# Interface chemistry of a minibinder against UPF0301 protein FRD01_12845

Target, FRD01_12845 from Bradymonadales: MAINHTLAPGFLVASPKLDGSVFDRAVIIMVHHDREGAMGFILNKPIDVDFGTLLEMVDVSENQIADSCYQQDVFFGGPVRVEQLWVIHNSPDHIFADSDDEVLFHPQWHLSSDAGSIKFLAKKAEHKFRPLMGYAGWGPGQLEDEIGEGSWLVLDFDEKFIDTSVDEMWDFALTKLGIDETTFLMMGKAGQA

Starting minibinder, 63 residues: MLDEEDRAIIERLLRRAADAPPGTIFVVVAADREDGSYTLDLPDAIVRLVRRDGRKMVVLVRR

Predicted structure:
């Protein structure tokens, strides 16, 4: 895999080689990838906490938390710094365009980690968002090596993944790859005698 | 009241927060058998612990 092109924004789908790991059947949104490394978030592993309840503990009045936050699961984003809260979102508000603390990883999508930004998002119902704890990280060359070993399948960015339910996201990923479950499982056995 | 496990969680979060930018939010969720809440207002962080419905949630916001 050439180090000279980026996989962010985009998606990784864990191959059967990763079965039993923290990445078992994971769909990962990639937000950063260059020669120094890569960063992404698992989208399909919820934790048993809704975002609204979490926001009440971040000193946001219940009357100011949009109802959609209580319907939004918080997700396990990956094994690195598992206690840290991140939010990916598509808010068009200028506050995000003017902040050095925001990462614009797609023309319309930001990665936020600042409490002020997150509280602002909580008060509006007009954008999509995904709160995540922890992230998946790769060092220099590591992701490229893992792709070359067949650990990850690669998909172009499609924001519909962010809207897709956990229960349907795996089937959606296989459809986008153009393969069925049987074909996917056989890929894990290709290197065996 | 804070028990030994609560203190360990809070101390771990405070150590991680020391290297984080202001405004970073840290969260721990764990099983717990009691109800209650606690707020710790420190110079560099606000920590809130709430116990409810068989679990506890610890949230730290870096100042």
């Amino acid at each position: 895999m050439a180090i000279n092109h980026t996989l962010a924004p985009g998606f990784l789908v864990a191959s059967p080689k990763l079965d039993g790991s923290v990445f078992d059947r994971a769909v990962i949104i990639m937000v950063h990838h260059d020669r120094e490394g890569a960063m992404g978030f698992i989208l399909n592993k919820p934790i048993d906490v809704d975002f609204g309840t979490l926001l009440e503990m971040v000193d946001v009045s219940e009357n100011q938390i949009a109802d959609s936050c209580y319907q939004q699961d918080v997700f396990f984003g990956g094994p690195v710094r598992v206690e840290q809260l991140w939010v990916i979102h598509n808010s068009p508000d200028h506050i995000f365009a003017d902040s050095d603390d925001e990462v614009l990883f797609h023309p319309q999508w930001h990665l936020s980690s600042d409490a002020g930004s997150i509280k602002f998002l909580a008060k509006k119902a007009e954008h999509k968002f995904r709160p995540l704890m922890g992230y998946a990280g790769w060092g220099p060359g590591q992701l490229e090596d893992e792709i070359g070993e067949g650990s990850w399948l690669v998909l172009d960015f499609d924001e519909k993944f962010i809207d897709t339910s956990v229960d349907e996201m795996w089937d959606f990923a296989l459809t986008k790859l153009g393969i069925d479950e049987t074909t996917f499982l056989m890929m894990g056995k290709a290197g065996q005698a | 009241m804070l028990d030994e496990e609560d203190r360990a969680i809070i101390e771990r979060l405070l150590r991680r927060a020391a290297d984080a930018p202001p405004g970073t939010i840290f969260v721990v969720v764990a099983a717990d058998r009691e109800d209650g809440s606690y707020t710790l207002d420190l110079p560099d962080a606000i920590v809130r612990l709430v116990r409810r419905d068989g679990r506890k949630m610890v949230v730290l916001v870096r100042r």

The site combines a hydrophobic patch, which includes target L54, M57, V58, L85, A115, I118 and M133, with polar borders formed by E56 and D59 and by the loop carrying R81, E83 and Q84. The binder's first strand makes backbone hydrogen bonds from G23, I25 and V27 to target A115, L85 and E83, respectively. Its helix faces target E83, while its third and fourth strands cover target M57.

All structures and binding changes described here come from a computational model that assesses predicted interfaces, and none is measured. Each trial applies swaps to the best binder so far, called the parent sequence.

## The helix and the hydrophobic face of the sheet

The first trial is R16N+I25L. Binder R16 forms a salt bridge from the helix to target E83, and binder I25 nestles among target V58, L85, A115 and I118. This variant is predicted to be a weaker binder than the parent sequence. The model cannot place it reliably, so its contacts are unknown. Leucine's different branching may suit the hydrophobic patch less well, but the swap at position 16 could also contribute.

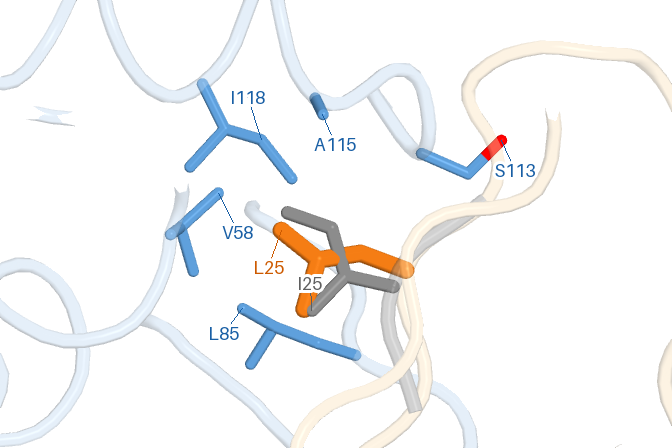
I25L is shown beside target V58, L85, A115 and I118, with the old side chain in gray, the new one in orange and target residues in blue. Throughout, dashed lines are the polar contacts of just the one model drawn; the discussion ignores those that don't recur across predictions.

M57V+V59I alters the fourth strand, where binder M57 touches target V49 and M57, and binder V59 also rests on target M57. The computed result is a probable loss in affinity. Binder V57 retains only target M57, whereas I59 extends its reach to target L54 and V58. Either the long, flexible methionine is missed or the added bulk at position 59 fits poorly.

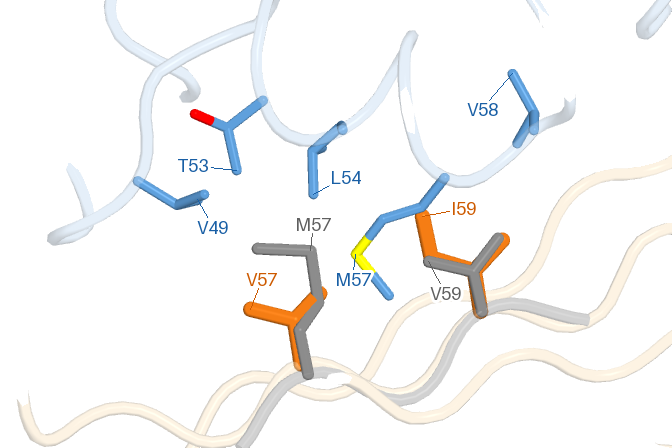
M57V+V59I is shown against target V49, T53, L54, M57 and V58.

R16L+Y38N replaces the arginine that pairs with target E83, along with a second-strand tyrosine that has no stable contact with the target. The predicted verdict is improved binding, and both swaps enter the parent sequence. Binder L16 lies against target E83, while N38 makes no lasting contact. The salt bridge from position 16 therefore seems dispensable, perhaps because binder R12 already pairs with the glutamate and leucine can cover its aliphatic stem. An indirect contribution from Y38N remains possible.

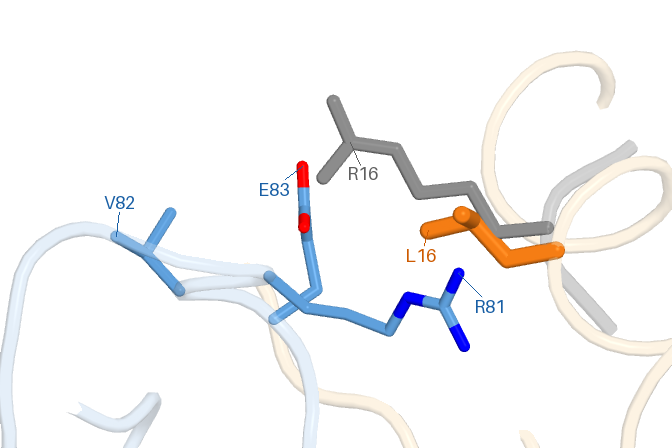
R16L is shown next to target R81, V82 and E83.

## The first strand and its surroundings

F26Y adds a hydroxyl to a binder ring that, in the current parent sequence, lies across target R81, E83 and Q84. According to the prediction, this variant binds worse. The tyrosine keeps target E83 and Q84 but loses R81, which suggests that a polar tip shifts the ring from its preferred seat on the loop.

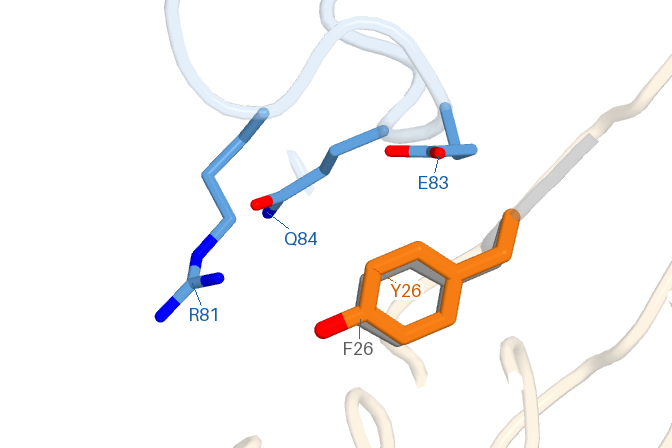
F26Y is shown with target R81, E83 and Q84.

In G23F+V61I, the binder's glycine is hydrogen-bonded through its backbone to target A115, and its valine contacts target V58. The model expects binding to fall sharply. No dependable bound arrangement emerges. A phenyl ring may find no room where the two backbones approach closely, although its effect cannot be separated from that of V61I.

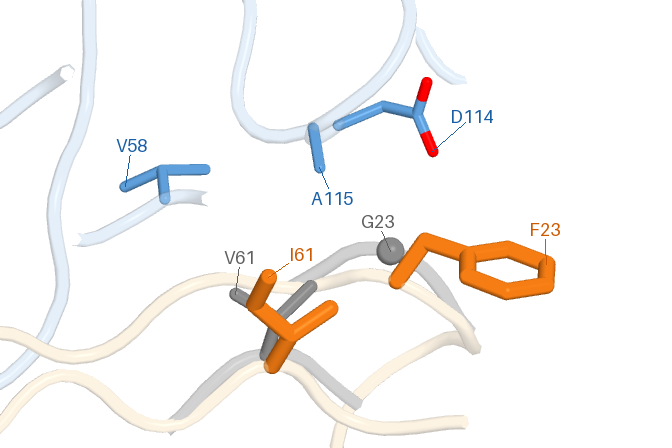
G23F+V61I is overlaid on the pose of the parent sequence, near target V58, D114 and A115.

## Around target M57

V50R replaces a third-strand valine that leans on target M57. There is reason to expect that this swap makes binding stronger, and it is carried forward. Binder R50 still touches target M57 and adds a salt bridge to target E56, although binder M57 loses contact with target V49. Arginine appears to suit this boundary because its hydrocarbon stem covers the methionine while its charged end reaches the neighboring acid.

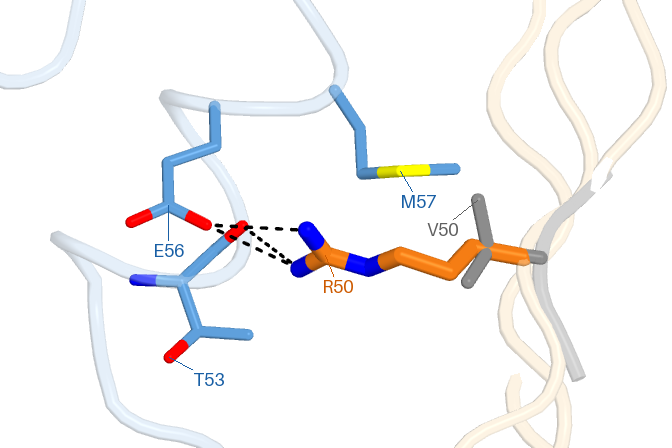
V50R is shown with target T53, E56 and M57.

L16S+V59I changes the binder leucine resting on target E83 and the valine resting on target M57. The variant is modelled as a weaker binder than the parent sequence. Binder S16 only grazes target R81 and E83, and I59 again spans target L54, M57 and V58. Lost packing at position 16 is a plausible cause, but V59I has now appeared in two unfavorable pairs and may carry its own cost.

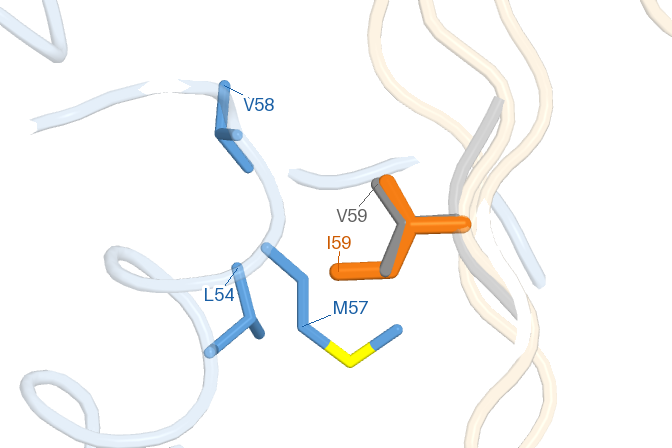
V59I is shown against target L54, M57 and V58.

R33D+L49V involves two peripheral binder residues: R33 sits in a loop without persistent target contact, and L49, on the third strand, just brushes target M57. The prediction reads as a probable gain in affinity, and both swaps join the parent sequence. D33 and V49 engage the target no more than their predecessors do, but binder R48 gains a hydrogen bond to the backbone of target M57. A subtle adjustment of the strand may be responsible, though the swapped residues' own contacts do not explain the gain.

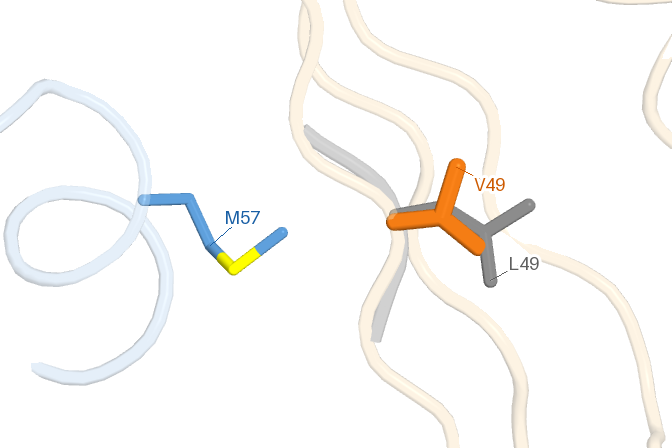
L49V is shown near target M57.

L16E+R50V puts an acid in place of the leucine on target E83 and removes the arginine that engages target E56 and M57. The computed verdict is that binding worsens. Binder E16 makes a backbone hydrogen bond with target R81 but brings its negative charge close to E83. Binder V50 keeps the methionine contact without the salt bridge. Reversing the favorable V50R swap probably accounts for some of the loss, and repulsion between the glutamates may add to it.

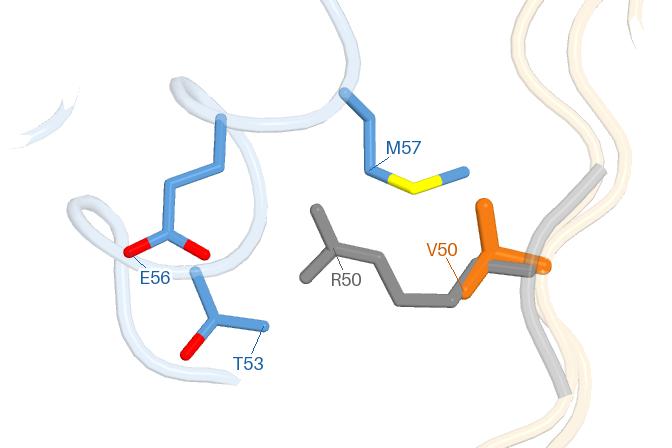
R50V is shown with target T53, E56 and M57.

## The strand pairing at target L85

T24K+F26H alters both neighbors of binder I25: T24 contacts target Q84, and F26 covers target R81, E83 and Q84. The prediction has this variant binding worse than the parent sequence. Binder K24 keeps target Q84 and adds a salt bridge to D101 and a hydrogen bond to S113. However, binder H26 touches only target E83, and binder R48 loses its hydrogen bond to target M57. Reduced coverage of the loop may outweigh whatever the lysine offers.

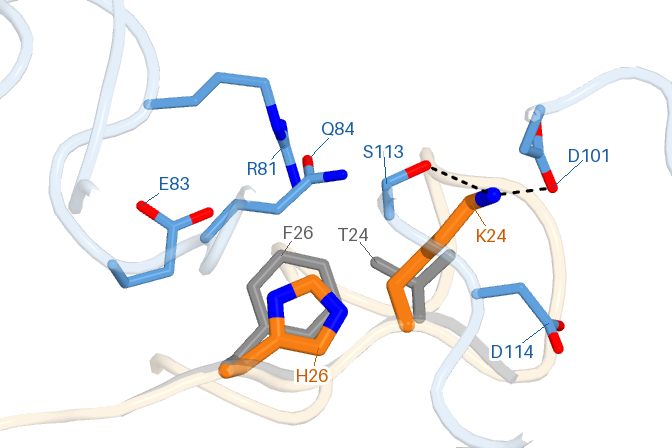
T24K+F26H is shown among target R81, E83, Q84, D101 and S113.

I25T+M57L replaces the isoleucine set among target V58, L85, A115 and I118, together with the binder methionine that now touches target L54 and M57. Here the model expects a large fall in binding. Binder T25 preserves the backbone hydrogen bond but packs against target L85 alone, while binder L57 contacts target V49 and M57. The likeliest explanation is that a smaller, polar side chain leaves the hydrophobic patch poorly covered, although M57L may share the responsibility.

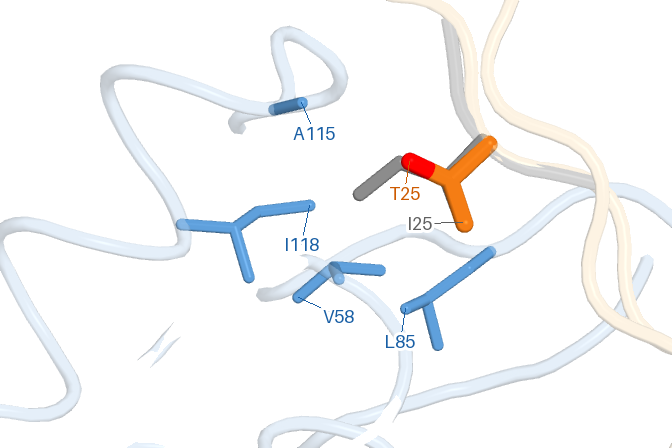
I25T is shown with target V58, L85, A115 and I118.

## The binder's periphery and the target's E83 loop

D53G removes a binder loop side chain that makes no sustained contact with the target. The swap is expected to make binding neither stronger nor weaker, and it is not retained. Glycine likewise stays out of the interface. The hydrogen bond from binder R48 to target M57 disappears, which cautions against giving that bond much weight.

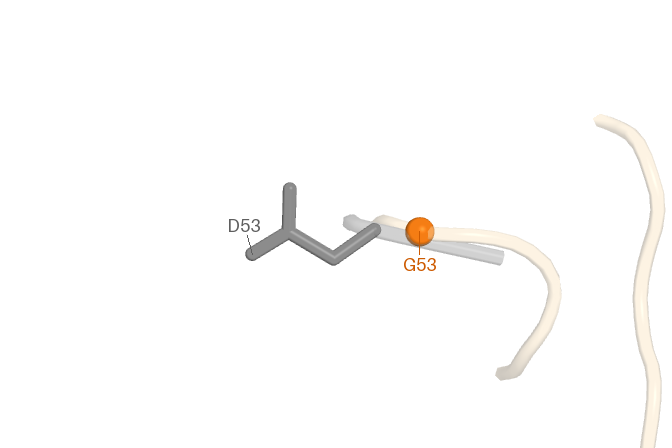
D53G is shown with no target residue near enough to draw.

R12H changes the helix arginine that forms a salt bridge with target E83. The variant is predicted to bind about as well as the parent sequence, which keeps R12. Binder H12 makes a hydrogen bond to the same glutamate, so a polar partner may suffice here without a full positive charge.

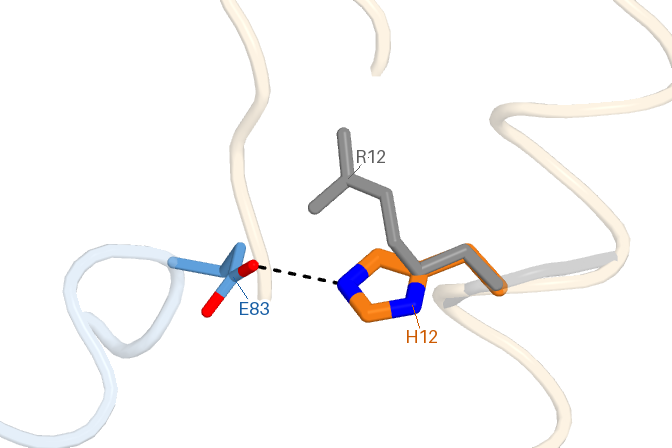
R12H is shown beside target E83.

F26S+R50V removes both the ring covering target R81, E83 and Q84 and the arginine paired with target E56. The model points to a probable large loss in affinity. Binder S26 touches only target E83, and V50 only target M57. Elsewhere on the binder, R12 loses its salt bridge and R48 its hydrogen bond, although L16 gains a backbone hydrogen bond with target R81. Weakening both polar borders together plausibly unsettles the wider interface.

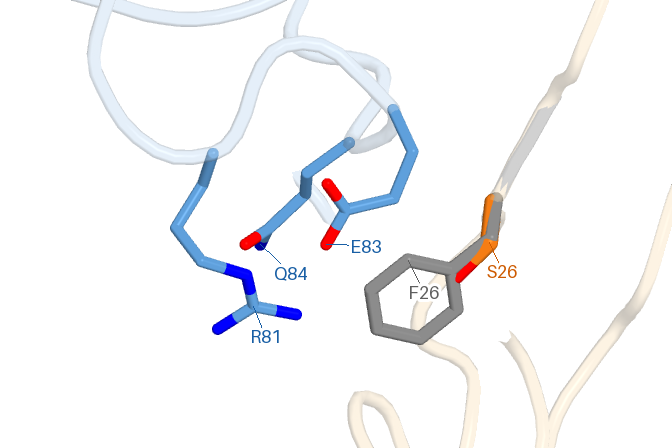
F26S is shown with target R81, E83 and Q84.

L40V shortens a second-strand residue that has no regular contact with the target. The predicted verdict is steady binding, and the parent sequence is unchanged. Binder V40 also remains uninvolved, consistent with a conservative swap outside the interface.

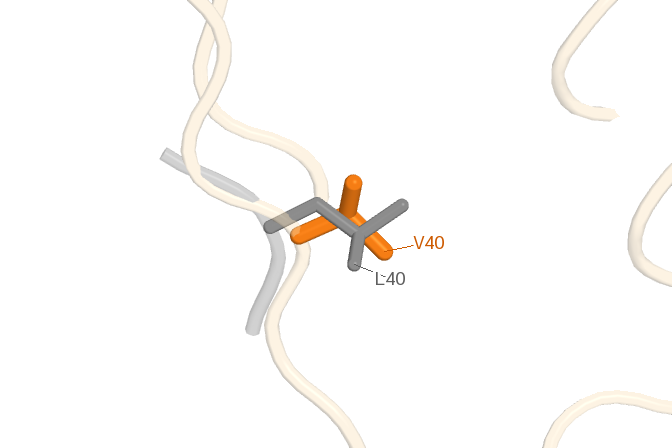
L40V is shown without target residues, since none lies close enough.

## The interface as a whole

The best design carries R16L+R33D+Y38N+L49V+V50R and is predicted to bind far better than the starting minibinder. Its interface is modelled with confidence, retains the original strand pairing and includes a salt bridge from binder R48 to target D59.

Final sequence: MLDEEDRAIIERLLRLAADAPPGTIFVVVAADDEDGSNTLDLPDAIVRVRRRDGRKMVVLVRR

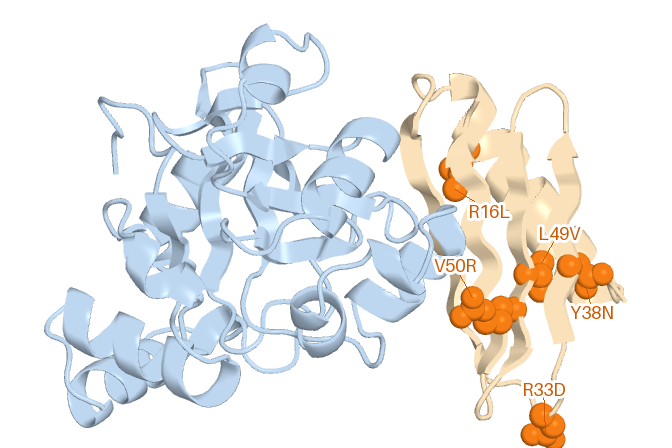
The final complex is shown with the target in pale blue, the binder in pale orange and the side chains that differ from the start as orange spheres.

The predictions favor a binder whose first strand bonds to the backbone of target A115, L85 and E83, with isoleucine at position 25 to cover the hydrophobic patch and phenylalanine at 26 to span the target loop. They also favor arginine at 50, which combines packing against target M57 with a salt bridge to E56. On the binder helix, a hydrogen-bond donor at 12 and a nonpolar leucine at 16 suit target E83. Binder V27, V29, M57, V59 and V61 complete the hydrophobic face, while positions 40 and 53 tolerate the swaps tried.

The clearest predicted liability is tyrosine at binder position 26. Paired swaps also argue, less directly, against smaller polar residues there, leucine or threonine at 25, bulk at 23, small polar or acidic residues at 16, shorter side chains at 57, and isoleucine at 59 or 61. Added contacts do not by themselves improve predicted binding, and they appear most useful when the existing hydrophobic fit is largely preserved.